Fitting a nanobody to a Runella lipoprotein-sorting protein

How does a binder cover a surface where greasy and polar side chains lie side by side? This site, formed mostly by β-strands, mixes methionines and isoleucines with threonines and charged residues. Burying the first kind pays, while burying the others without a partner costs.

The target is an outer membrane lipoprotein-sorting protein from Runella, or possibly one domain of it: MSIPVSYWKLFVAFFVVNQLIAQNVRKVSATMTMRTAHKGKTINTRAELCYATSGRMVTLFPKPAELYVFNNSNGEIKVFDPTKNTVLQQQNATYSTETTQFFYFLHNRKADLGLSSMGFSLSQTKFEDGLMISTWKSPTPMAKSIKRVELVHKGQNPIFMKYIDPSERTIKKVYYYEYTKLGSVDFPQTITQIDYVTAKDSIITKTAYGALKINEQVTSTLLDFVIPANAKILK

The starting nanobody is: DVQLQESGGGLVQAGGSLRLSCAASGSVLIFQFMGWWRQAPGKEREFVARISRDGDTDLADSVKGRFTISIDSAENTLALQMNRLKPEDTAVYYCFAFFFLLYWGQGTQVTVSS

A model of the two together, with the target as the first chain:
Amino acid sequence: MSIPVSYWKLFVAFFVVNQLIAQNVRKVSATMTMRTAHKGKTINTRAELCYATSGRMVTLFPKPAELYVFNNSNGEIKVFDPTKNTVLQQQNATYSTETTQFFYFLHNRKADLGLSSMGFSLSQTKFEDGLMISTWKSPTPMAKSIKRVELVHKGQNPIFMKYIDPSERTIKKVYYYEYTKLGSVDFPQTITQIDYVTAKDSIITKTAYGALKINEQVTSTLLDFVIPANAKILK
Amino acid sequence: DVQLQESGGGLVQAGGSLRLSCAASGSVLIFQFMGWWRQAPGKEREFVARISRDGDTDLADSVKGRFTISIDSAENTLALQMNRLKPEDTAVYYCFAFFFLLYWGQGTQVTVSS
Repeated sequence: MSIPVSYWKLFVAFFVVNQLIAQNVRKVSATMTMRTAHKGKTINTRAELCYATSGRMVTLFPKPAELYVFNNSNGEIKVFDPTKNTVLQQQNATYSTETTQFFYFLHNRKADLGLSSMGFSLSQTKFEDGLMISTWKSPTPMAKSIKRVELVHKGQNPIFMKYIDPSERTIKKVYYYEYTKLGSVDFPQTITQIDYVTAKDSIITKTAYGALKINEQVTSTLLDFVIPANAKILK
Repeated sequence: DVQLQESGGGLVQAGGSLRLSCAASGSVLIFQFMGWWRQAPGKEREFVARISRDGDTDLADSVKGRFTISIDSAENTLALQMNRLKPEDTAVYYCFAFFFLLYWGQGTQVTVSS
């Protein structure tokens, strides 16, 4: 009887295909809003972005005038101003897509959020009230500014980071929250950071990612955008 | 990392003027805002001025009317024009820039003699 054998083979094939699709995020599109409070004033930034897990990111800042920012995993950045038809191109490790939240969460880097690749070394791990608290010692070149980082996980998800200077002052806090599923991974839709410039002067930023879509759900054409060949290269 | 390099500091008599510049190794267009900070000997760091990407500015009360902040996107620089300088303006002046990270420079000394 071919029906019993055919049914079993179809069931297995369907099961395998579904697992592969769920595990393979190839691209992500999102809206980003970044609200920063400093010295009694709120500064708002909005962007549309598309990230390819192969290492490319294109970000569109629509206001005050359109600006396209292109990043890759090698630290190349291009900033294109379509109104002036100009492009600025630079190389810096800070601009690598491997320093982004999308990279950390989509490439299973949640354990350290890139601290080890920045030269920090794990010096202590402890468990307290159901949380894992890890302490990361700064590399020697950074030691004048940052002595250590404390990173807190709930389960596998980072929820808090704190940067501490050589004088034992907190200089930065980062909170990760409003986790959602992005494919098979937990992704924090909202990140609040506090940069302490002095005890009385801090910068508070809330970054929110919305309209998250993956793979075939991505309708954005940002990754296909091509800078005109006649764009003027800025020095 | 992104580098910020200040220039234009020096010694000036009270009532005089100086123009500070800050060159960035990254594009000034991507920073949400840039600005200037100062620290006098024995004092905490003090906010001086900030300019956002859309050109909106904010200055500390102590420098309003005397200092002007601007960005030259073509030269990829931030500037602080300081007029009618007072001895109280004596400090090391630091450039800063912000986009997800706070970057700042090594500082430039401004000394105002009476």

All structures and outcomes here are computed predictions, untested by experiment. Numbering runs sequentially along each chain, without an antibody scheme. Replacements are always in the binder, and each design is compared with the template, the best design so far.

Problem. Is predicted binding enhanced by Q to N at position 32, in CDR1?

Solution. No, it is greatly diminished. Q32 hydrogen bonds to the target's T36 and T45, and both packs against M34 and I43 and bonds to their backbone. Asparagine keeps only the threonine bonds. One carbon shorter, it probably cannot span this patch.

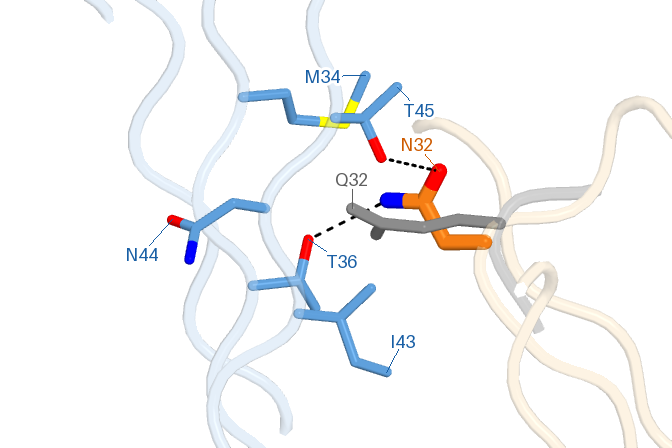
Q to N at position 32 near M34, T36, I43 and T45, with the old side chain gray, the new one orange and target residues blue. Throughout, dashed lines are the polar contacts of just the one model drawn; the text goes by what most predictions agree on, which may be fewer bonds.

Problem. What happens to binding when the binder carries I to F at position 30, in CDR1?

Solution. Predicted binding stays about level, so the template stands. I30 rests on the target's V79 and Y95, whereas phenylalanine meets I77, V79 and Q90 in a different pose. The ring seems to trade one largely hydrophobic seat for another.

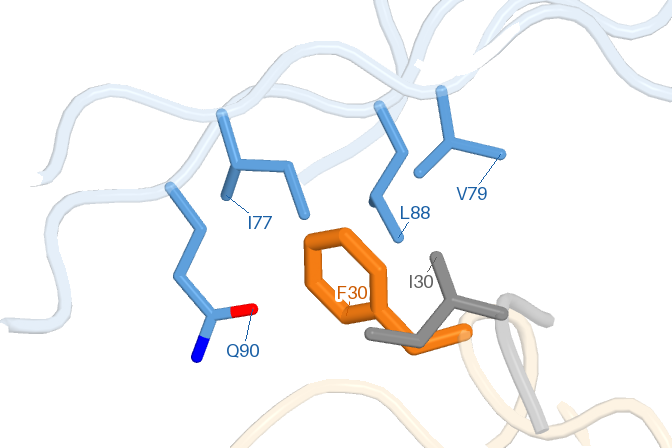
I to F at position 30 near target I77, V79 and Q90, with the old binder laid onto the new pose.

Problem. Do S to V at position 27 and Q to Y at position 32, both in CDR1, loosen the hold?

Solution. Yes, the predicted hold is much reduced. In the template, S27 touches the target's V79 and L88, but this design has no reliable pose from which to read new contacts. A bulky ring may not fit the glutamine's site, though the valine could share the blame.

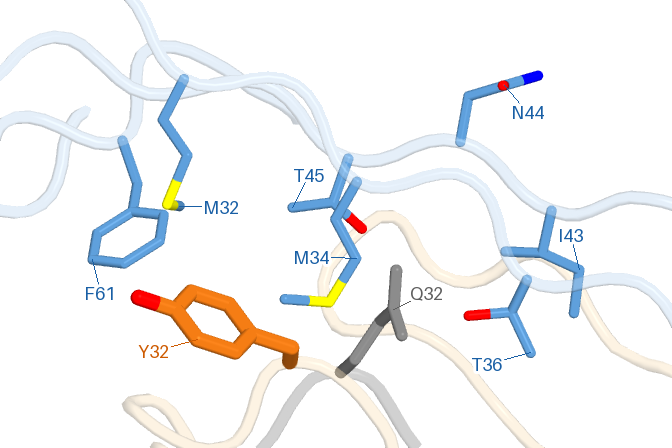
Q to Y at position 32 near target M34, T36, I43 and T45.

Problem. How does a design with F to M at position 99 and F to Q at position 100, in CDR3, compare in affinity?

Solution. It is predicted to fall far short, and its placement is uncertain. F99 lies against the target's M34 and F61, and F100 against M32, M34 and T207. Flat rings suit pliable methionines, so losing the pair plausibly removes a hydrophobic anchor.

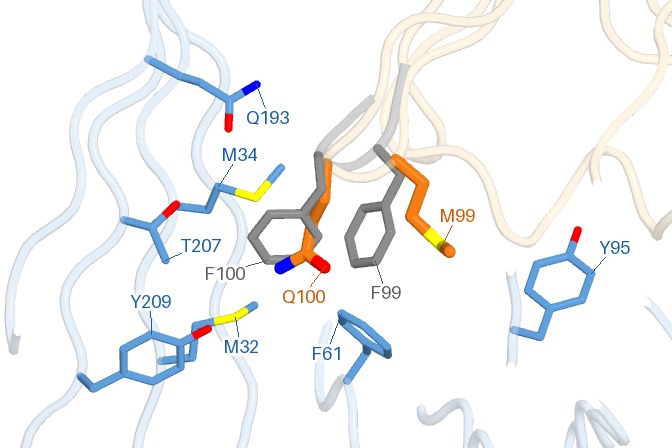
F to M at position 99 and F to Q at position 100, laid onto the earlier pose near target M32, M34, F61 and T207.

Problem. Predict the consequence of S to L at position 52, in CDR2, with L to Y at position 102, in CDR3.

Solution. Expect weaker engagement. Leucine touches the target's I43 as serine does, and tyrosine adds D195 to the existing contact with I203. Meanwhile the binder's Q32 loses its bond to the I43 backbone. Added bulk may disturb the fit, but we cannot say which replacement is responsible.

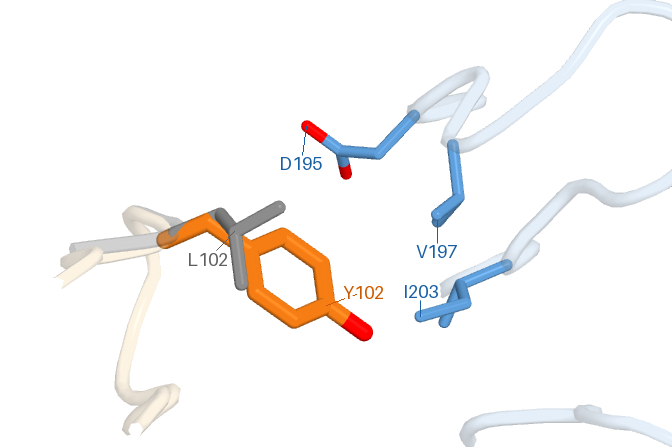
L to Y at position 102 near target D195, V197 and I203.

Problem. Is binding enhanced by Q to I at position 32 with R to W at position 53, in CDR2?

Solution. No, it is predicted to be sharply diminished, and no dependable pose emerges. Isoleucine cannot make the glutamine's side-chain hydrogen bonds, and tryptophan puts a rigid ring where flexible R53 leans on the target's F61. Either could hurt.

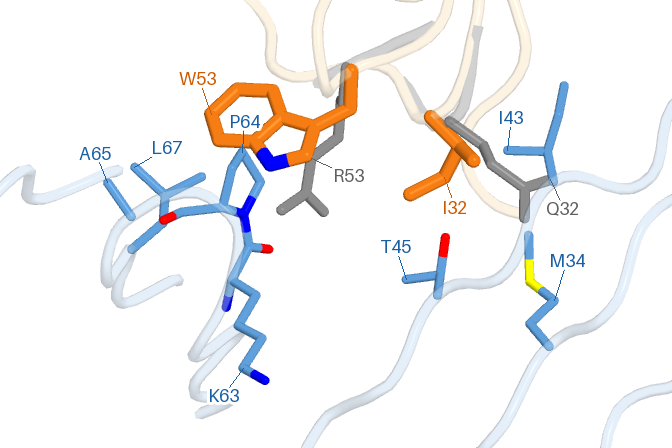
Q to I at position 32 and R to W at position 53, laid onto the earlier pose near target M34, I43, T45 and P64.

Problem. What happens with F to V at position 33, in CDR1, and R to S at position 53?

Solution. Predicted binding deteriorates badly, and the model cannot place the binder with confidence. F33 covers the target's T36, I43 and I203, while R53 reaches F61. Both side chains shrink, which probably leaves gaps.

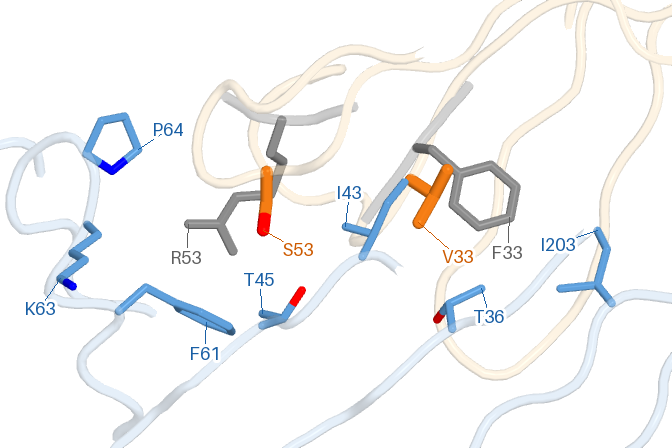
F to V at position 33 and R to S at position 53 near target T36, I43, F61 and I203.

Problem. Do D to E at position 54, in CDR2, and L to D at position 101, in CDR3, reduce the hold?

Solution. No, the predicted hold becomes firmer, and this design becomes the template. Glutamate meets the target's P64 just as aspartate does. L101 only grazes T94 and K172, whereas D101 forms a salt bridge with K172. That charge pairing is the likelier cause, although the replacements are not tested apart.

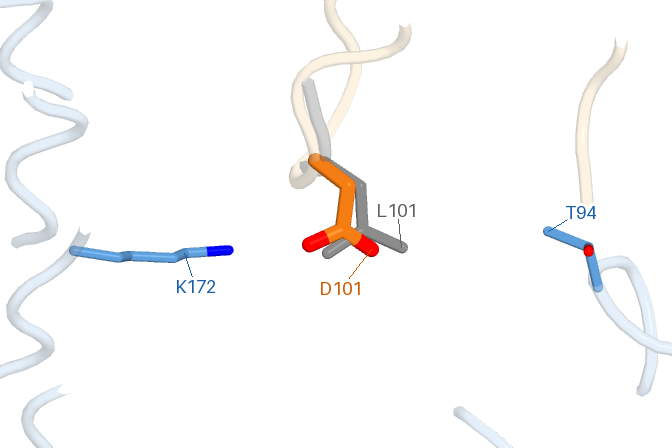
L to D at position 101 near target T94 and K172.

Problem. How does Q to T at position 32 with D to Q at position 101 compare with the template?

Solution. Its predicted affinity falls far short, with no trustworthy pose. Threonine lacks the reach that takes Q32 to the target's M34, T36, I43 and T45, and neutral glutamine cannot form a salt bridge with K172. Both losses may matter.

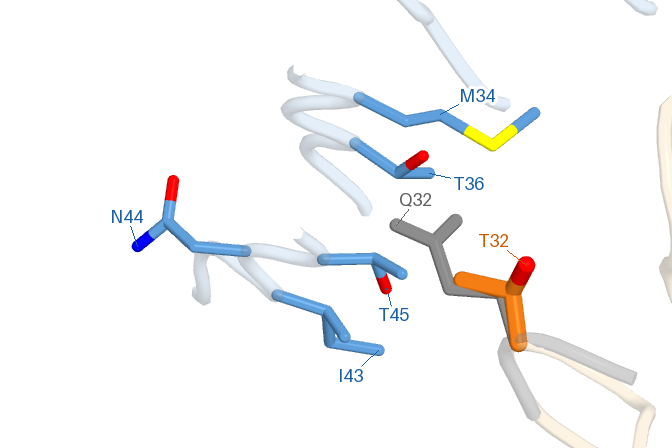
Q to T at position 32, laid onto the earlier pose near target M34, T36, I43 and T45.

Problem. Predict the consequence of Q to E at position 32 alone.

Solution. Expect far weaker engagement, again without a settled pose. Glutamate matches glutamine in length, but its carboxylate cannot donate hydrogen bonds and is costly to bury beside the target's M34 and I43. This position appears to need a neutral amide as well as reach.

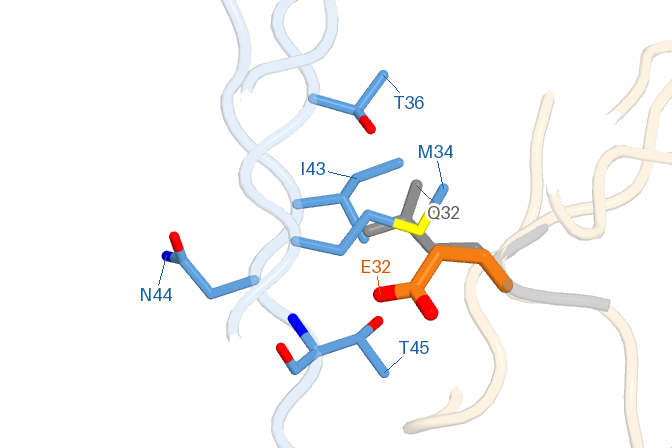
Q to E at position 32, laid onto the earlier pose near target M34, T36, I43 and T45.

Problem. Is binding enhanced by S to G at position 27 with F to N at position 98, in CDR3?

Solution. Yes, it is predicted to be enhanced, and both replacements enter the template. In the outgoing template S27 touches the target's V79 and F98 touches M34, yet their successors hardly contact anything. Elsewhere, the binder's F99 trades M34 for Y95, D101 gains a hydrogen bond to Q193, and E44 reaches T198. The loops may settle more easily, but the contacts give no clear explanation.

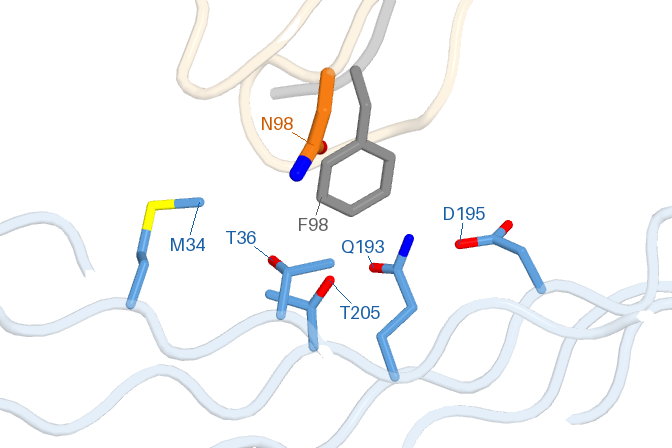
F to N at position 98 near target M34, T36 and T205.

Problem. What happens when the binder carries L to N at position 102?

Solution. Predicted binding improves, and the asparagine is carried forward. Leucine lies against the target's D195 and I203 but offers the carboxylate no partner, whereas asparagine hydrogen bonds to D195, probably a better match. The binder's F33 and F96 take up I203, and W37 bonds to D201. Q32 loses its bonds to the target backbone, so these appear dispensable here.

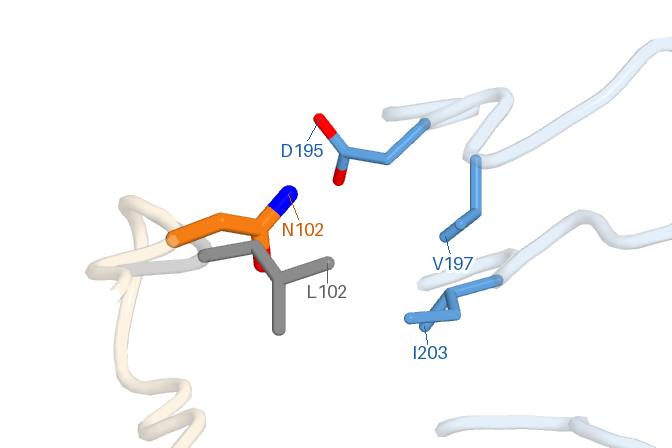
L to N at position 102 near target D195, V197 and I203.

Problem. Does R to Y at position 50, in CDR2, reduce the hold?

Solution. Yes, the predicted hold is reduced. Both residues pack against the target's H38 and I43, but only arginine hydrogen bonds to H38. That loss probably outweighs the contacts gained by the binder's Q32 and F33.

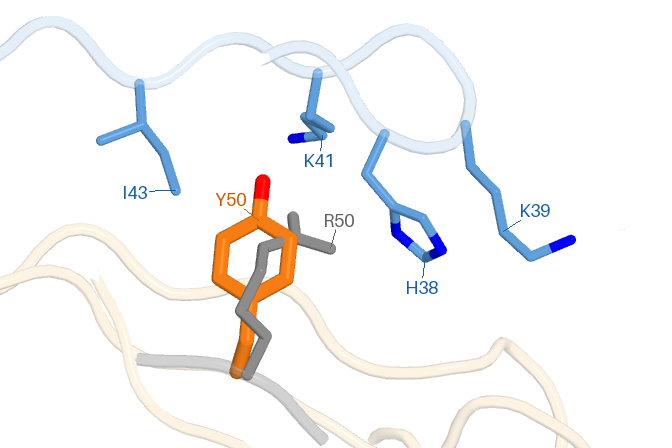
R to Y at position 50 near target H38 and I43.

Problem. How does G to L at position 26 with L to F at position 29, both in CDR1, compare in affinity?

Solution. It closely matches the template in prediction and is not kept. Leucine exchanges the glycine's backbone bond to the target's Q90 for packing on I77, Q90 and Y95, while the binder's I30 slips from V79 and Y95 to V69. Position 29 only brushes L67 either way. Gains and losses seem to cancel.

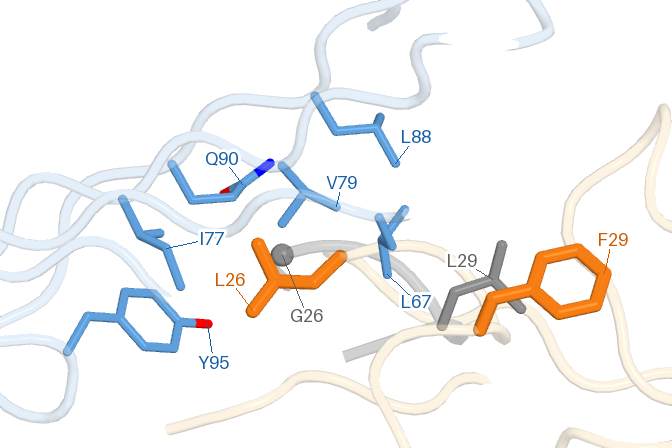
G to L at position 26 and L to F at position 29 near target L67, I77, Q90 and Y95.

The best design carries G27, E54, N98, D101 and N102. It has a confidently modelled interface and is predicted to bind far better than the start: DVQLQESGGGLVQAGGSLRLSCAASGGVLIFQFMGWWRQAPGKEREFVARISREGDTDLADSVKGRFTISIDSAENTLALQMNRLKPEDTAVYYCFANFFDNYWGQGTQVTVSS

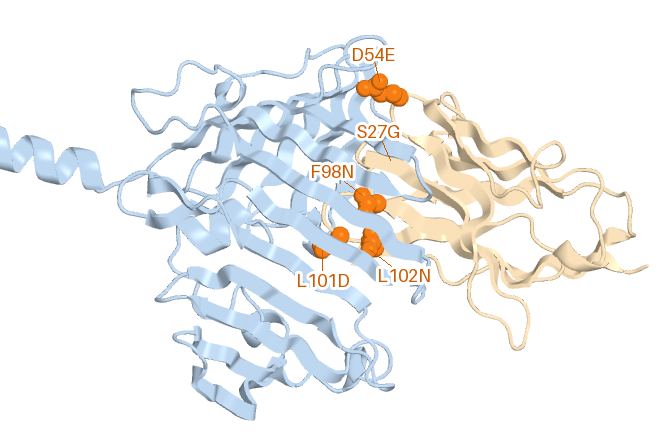
The final complex, with the target pale blue, the binder pale orange and the changed side chains as orange spheres.

What, then, does this target want? The predictions favor glutamine at binder position 32, long and neutral, packing on the target's M34 and I43 while bonding to T36 and T45. They favor keeping aromatic rings at 99 and 100 over the target's methionines, and at 33 against I43 and I203, although these are tested only in paired replacements.

Around that core, they favor a polar partner for each polar target residue: an acid at binder position 101 for K172, an amide at 102 for D195, and arginine at 50 for H38. Small residues serve at 27 and 98, while extra hydrophobic bulk at 26, 29 and 30 brings no predicted gain. They argue against shortening or charging position 32, removing the rings at 99 and 100 together, and giving up the hydrogen bond at 50.